Engineer: The target is the GMIP/FCHO2-like FCH domain-containing protein from Tylenchina.

Target sequence: MIIDYSAHFWGDKHIGYNVLYDHMKKGEDSVHELLTFIKERASMEDDILKCLNRQLIKASTYTTNNGSLADAWRLTKNALEFWIEIKTKLVHNLGDLSRDVFRYQEELIKIRKKAKDIETLEAINLMQTTTTCLQKAKETYLQRCAEVINLKNSSKDWTSTNTKEYLKLNKK

Starting binder: SNIPVNSDEGRLGILALRYFLIFFGTLNPIVAEKYEENKERLLNGDFESMDDVTELVDEVADESGSPAMEQVREFFRSQ

Here is the predicted structure of the unmutated complex.
Amino acid sequence: MIIDYSAHFWGDKHIGYNVLYDHMKKGEDSVHELLTFIKERASMEDDILKCLNRQLIKASTYTTNNGSLADAWRLTKNALEFWIEIKTKLVHNLGDLSRDVFRYQEELIKIRKKAKDIETLEAINLMQTTTTCLQKAKETYLQRCAEVINLKNSSKDWTSTNTKEYLKLNKK
Amino acid sequence: SNIPVNSDEGRLGILALRYFLIFFGTLNPIVAEKYEENKERLLNGDFESMDDVTELVDEVADESGSPAMEQVREFFRSQ
């Protein structure tokens, strides 16, 4: 039994599409990895920022105490404010970047879906064309079989007439 | 390199550069300043070619003296 080799030829055309599709998907995976990493880091930095703010409250409280320790706590408070400012900017900038990476990811997904839709339409057109060609070949074959049968019948009618007379002579 | 700015590789490269400038800016105020100066350029991909992007990386590495930016420079030059 011969398996439908039209799927194999169709698959040969799709080998190029599969390579292109895999390339686009790998680009999406890289963008997804970047997005995930940025979002996870932003979340971690935001948690750290919350912890630093709790420490700042304590340092601020301790700074209001007098004496030589107040100077040390003031330095500690200032260092915390410095890092909080840096972390706040970092969280903000990571948020901006993740939004832009997400937009880019959405663009890549749309491009991949469009490419798949185009390939599907090309495959449908090929199937329709192949089916039409096979139908025409079938019709041509049947017309030729009918032509051969008509030629044989014309020749057979001539031969059959002679054969009928021959058989008549042999009876009796 | 001859990678087009609007290509997948070019756009990903610019996103990666933004990532590097943002993080290494926490360690080096000159890198942070360069990020802020070029933020809109990076957002809009306002470069004629990826060579122009690499030129920005070269400028930041040279002006900052940041060892981290030297590694970023090598990355972009290898592309």

Analyst: Every target–binder structure here is a computed model, and the binding outcomes drawn from them are predictions, not measurements.

Engineer: What does R18E do in the binder's first helix?

Analyst: It scores below the starting design. The change reverses a positive charge, but neither design has a reliable placement on the target, so contacts cannot explain the drop.

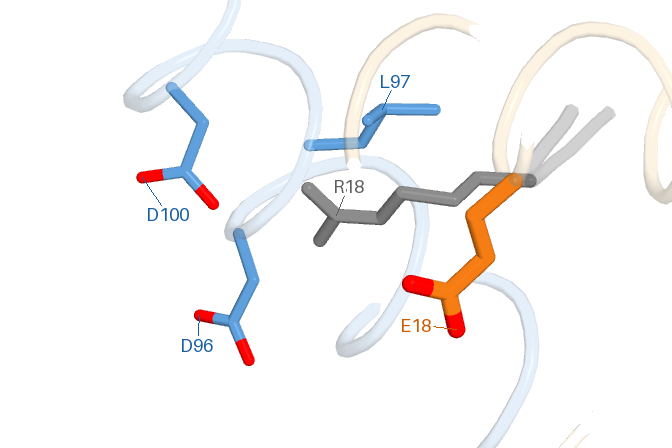
R18E near target D96, L97 and D100, with the old side chain gray, the new one orange and target residues blue. In every panel, a dashed line is a polar contact in that particular model; the discussion ignores those that don't recur across predictions.

Engineer: And F23M, further along that helix?

Analyst: It ranks about level with the start. A flexible hydrophobic side chain replaces an aromatic one, and the binder's position stays uncertain.

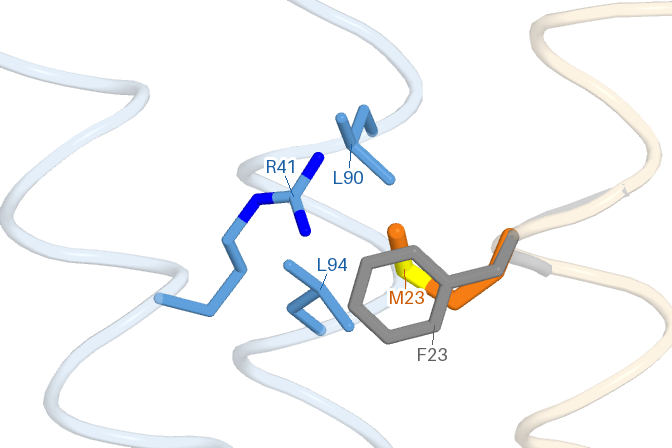
F23M with target R41, L90 and L94, the old binder overlaid on the new pose.

Engineer: What about F23Y?

Analyst: The ranking hardly moves. Adding a hydroxyl to the ring leaves the docking unresolved.

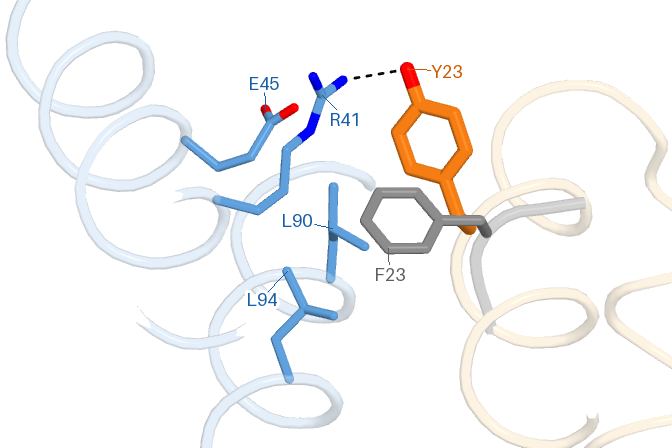
F23Y with target R41, E45, L90 and L94.

Engineer: How does T26Y fare, also in the first helix?

Analyst: The calculation disfavors it relative to the start. A large ring may fit poorly where threonine was, though there are no dependable contacts to confirm that.

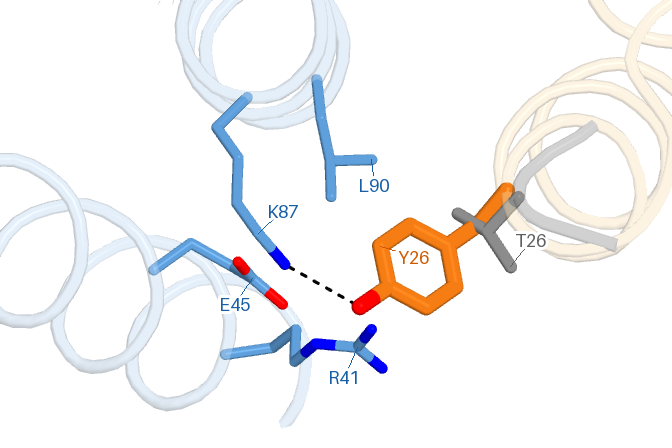
T26Y with target R41, E45, K87 and L90, the old binder overlaid on the new pose.

Engineer: And R11I, early in that helix?

Analyst: It scores much like the start. Trading a positive charge for a branched hydrophobic group does not settle where the binder sits.

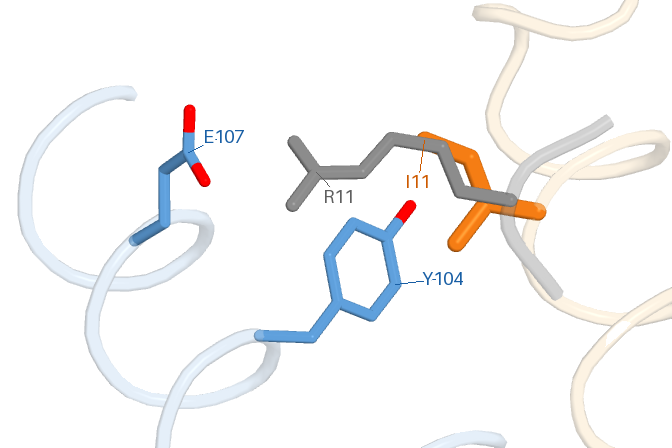
R11I with target Y104 and E107.

Engineer: What happens with T26W?

Analyst: It ranks lower than the start. The placement is still uncertain, but the similar result with tyrosine suggests that binder position 26 is ill suited to bulky aromatics.

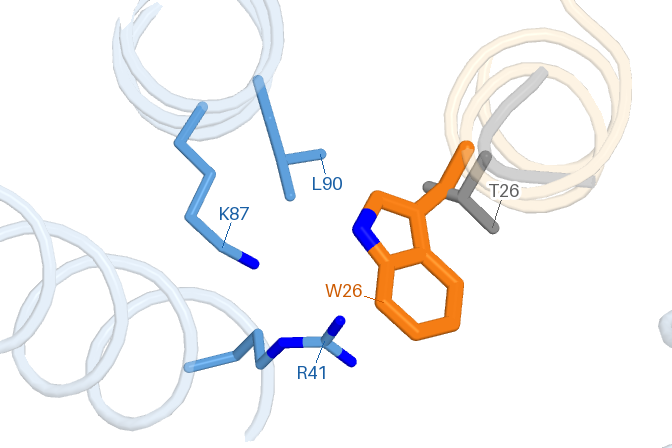
T26W with target R41, K87 and L90, the old binder overlaid on the new pose.

Engineer: How about R18Y?

Analyst: It is predicted to bind more weakly than the start. A neutral ring replaces the charged arginine, with no trustworthy interface to interpret.

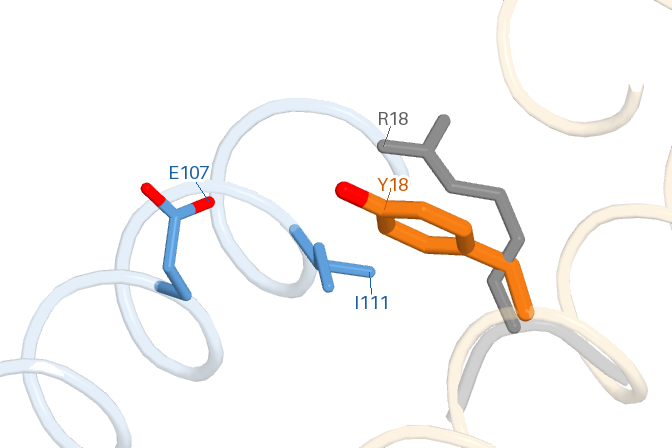
R18Y with target E107 and I111, the old binder overlaid on the new pose.

Engineer: What does L12F do in the first helix?

Analyst: It roughly ties with the start, which remains the current lead. The model now places the binder, with F12 against target S30, V31 and L34. That largely nonpolar patch can accommodate a ring, yet the contacts bring no clear advantage.

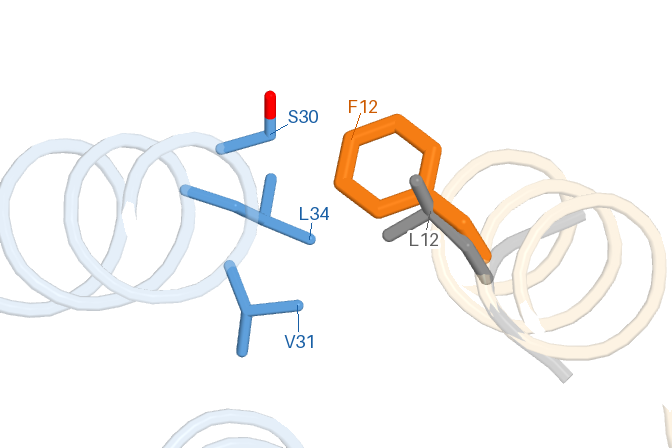
L12F with target S30, V31 and L34.

Engineer: And R18Q?

Analyst: It scores below the start and has no well-defined pose. Glutamate, tyrosine and glutamine all remove the positive charge at binder position 18, so that charge probably matters.

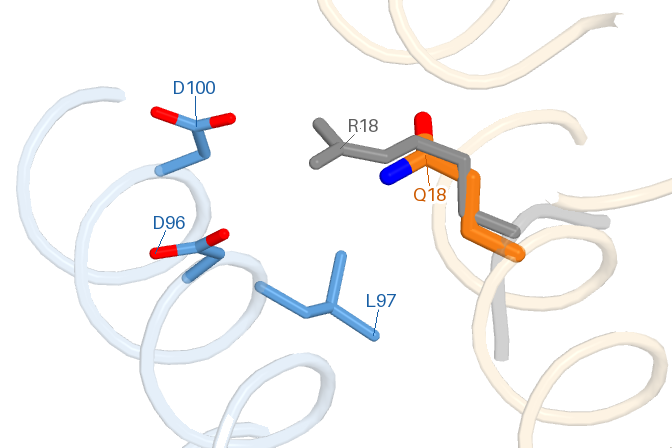
R18Q with target D96, L97 and D100.

Engineer: How does F23E compare?

Analyst: It ranks higher than the start and becomes the current lead. Where F23 had no reliable placement, binder E23 forms a salt bridge with target R41. Since uncharged methionine and tyrosine made little difference, the gain likely comes from pairing opposite charges rather than simply removing phenylalanine.

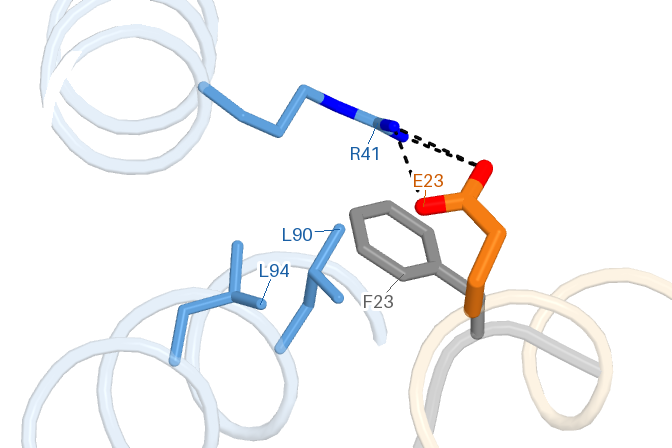
F23E with target R41, L90 and L94.

Engineer: On that background, what does Y35F do in the second helix?

Analyst: It scores about the same as the current lead and is not kept. Binder Y35 only grazes target N93, while F35 rests against it. Neither the hydroxyl nor the closer packing seems to matter much.

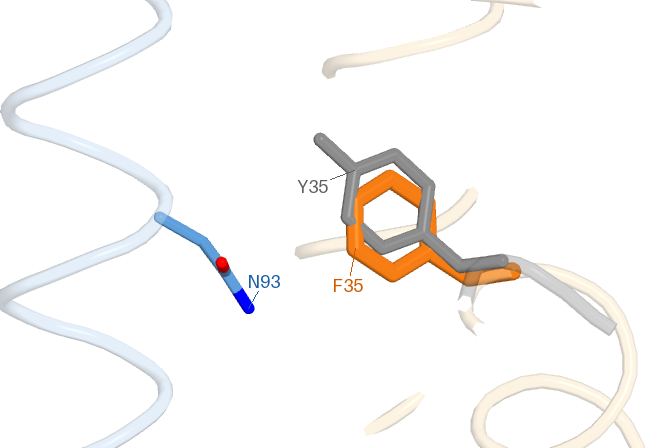
Y35F with target N93.

Engineer: What about R11K?

Analyst: The calculation has no clear preference, so arginine stays. Both side chains lie against target Y104 and form a salt bridge with target E107, as suits a long chain with a positive tip. A backbone hydrogen bond between binder D8 and target Y104 disappears at no evident cost.

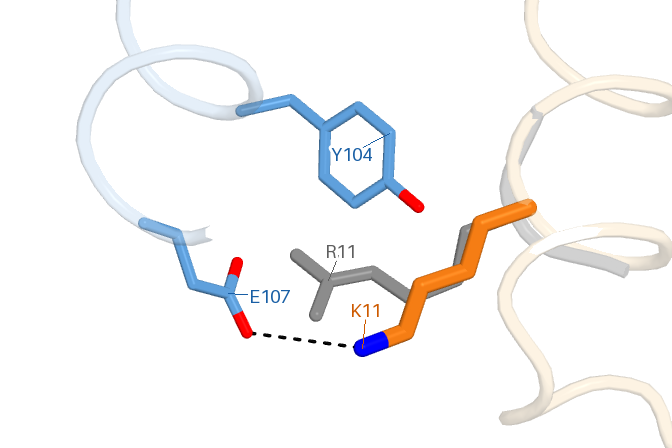
R11K with target Y104 and E107.

Engineer: And L15K, midway along the first helix?

Analyst: It is predicted to bind far more weakly than the current lead. Binder L15 nestles against target V101 and Y104, whereas the lysine design loses its reliable placement. Burying a charge against those hydrophobic side chains is probably costly, because it sheds water without gaining a partner.

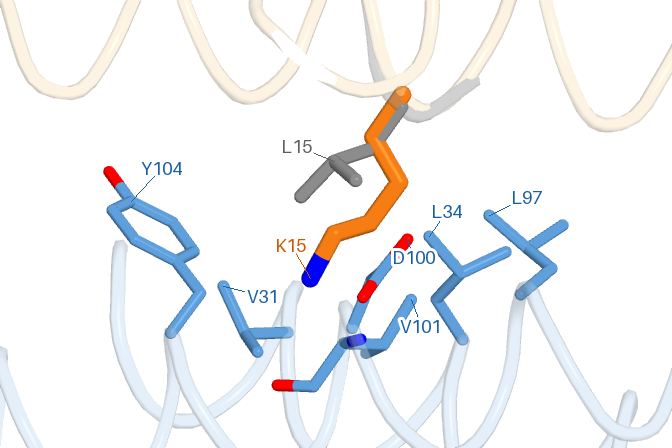
L15K overlaid on the earlier design's pose, with target V31, L34, L97, D100, V101 and Y104.

Engineer: What does D8V do at the start of that helix?

Analyst: It scores far above the current lead and is carried forward with F23E. Binder D8 had the backbone hydrogen bond with target Y104, while V8 lightly brushes target M24, G27, Y104 and L108. The pose shifts, so that binder L12 meets target V31 and binder Y19 hydrogen-bonds to target R41. Valine's own contacts are slight, so the gain may come from removing a charge from nonpolar surroundings and reseating the helix.

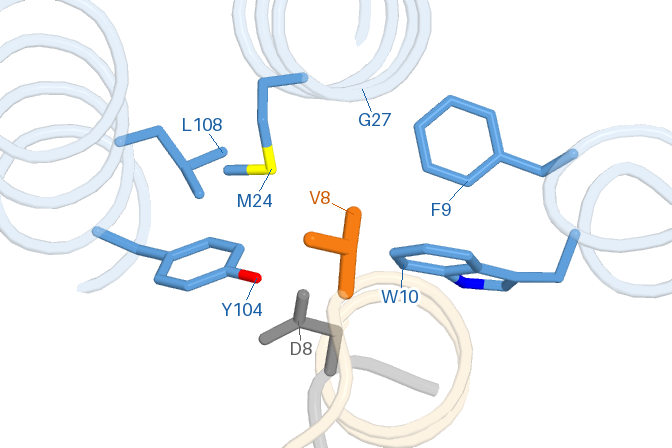
D8V with target F9, W10, M24, G27, Y104 and L108.

Engineer: How does L43R fare in the second helix?

Analyst: The calculation favors it, making D8V/F23E/L43R the current lead. Binder L43 lay against target D100 without balancing its charge, whereas R43 forms salt bridges with target D96 and D100. The pose shifts again, and binder R18 gains a salt bridge to target D96. This acidic patch appears to prefer positive partners, consistent with the earlier changes at position 18.

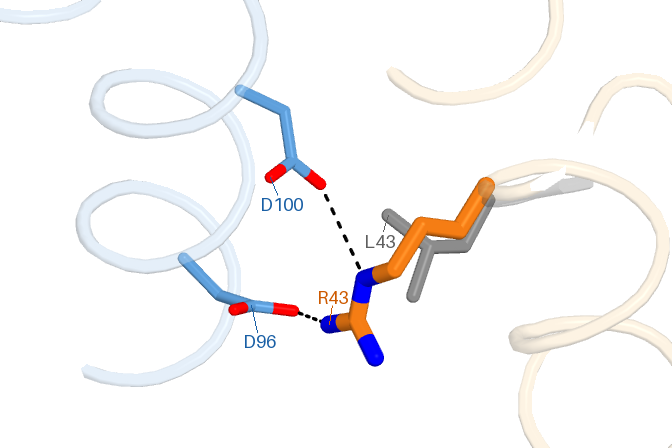
L43R with target D96 and D100.

Engineer: What about E9D in the first helix?

Analyst: It ranks alongside the current lead and is not adopted. Binder E9 hydrogen-bonds to target H23, while the shorter aspartate makes no lasting contact, suggesting that this bond contributes little.

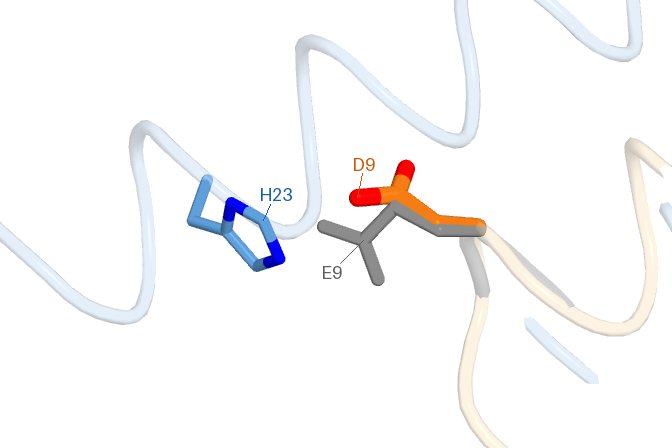
E9D with target H23.

Engineer: And E36N in the second helix?

Analyst: Predicted binding is essentially unchanged, so the current lead stands. Binder E36 only skims target N93, and N36 has no consistent partner, as might be expected at the interface's edge.

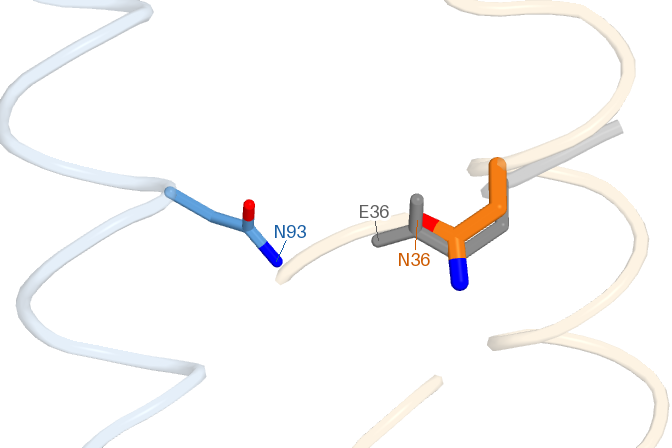
E36N with target N93.

Engineer: Which design ranks highest overall?

Analyst: D8V/F23E/L43R, which scores far above the start and has a confidently predicted interface.

Its sequence: SNIPVNSVEGRLGILALRYFLIEFGTLNPIVAEKYEENKERLRNGDFESMDDVTELVDEVADESGSPAMEQVREFFRSQ

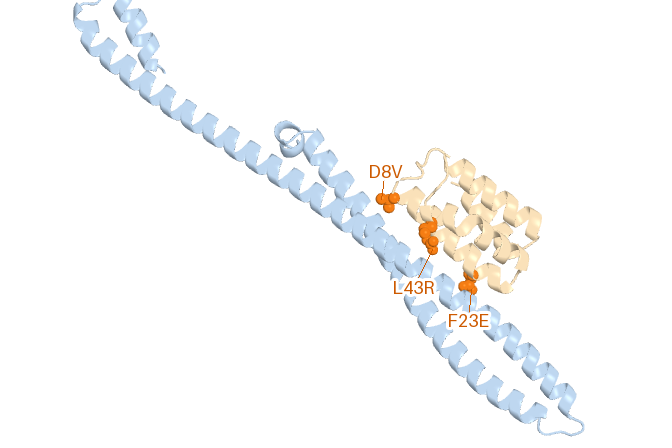
The final complex, with the target pale blue, the binder pale orange and the D8V/F23E/L43R side chains as orange spheres.

Engineer: What does this target want from a binder?

Analyst: The predictions favor a helix with a hydrophobic face, bordered by charges that complement the target's. Along that face, binder V8 meets target M24 and G27, binder L12 meets target S30 and V31, and binder L15 meets target V101. Binder Y19 lies against target F37 and L94 while hydrogen-bonding to target R41, and binder I22 covers target N93, L94 and L97, though neither position is varied here. The small binder T26 fits against target I86 and L90.

For charge, they favor an acid at binder position 23 facing target R41, and arginines at binder positions 18 and 43 facing target D96 and D100. Either arginine or lysine at binder position 11 pairs with target E107, while binder positions 9, 35 and 36 tolerate the modest changes tried. In the binder, the predictions argue against aspartate at 8, bulky aromatics at 26, loss of the positive charge at 18 and lysine in place of the hydrophobic residue at 15.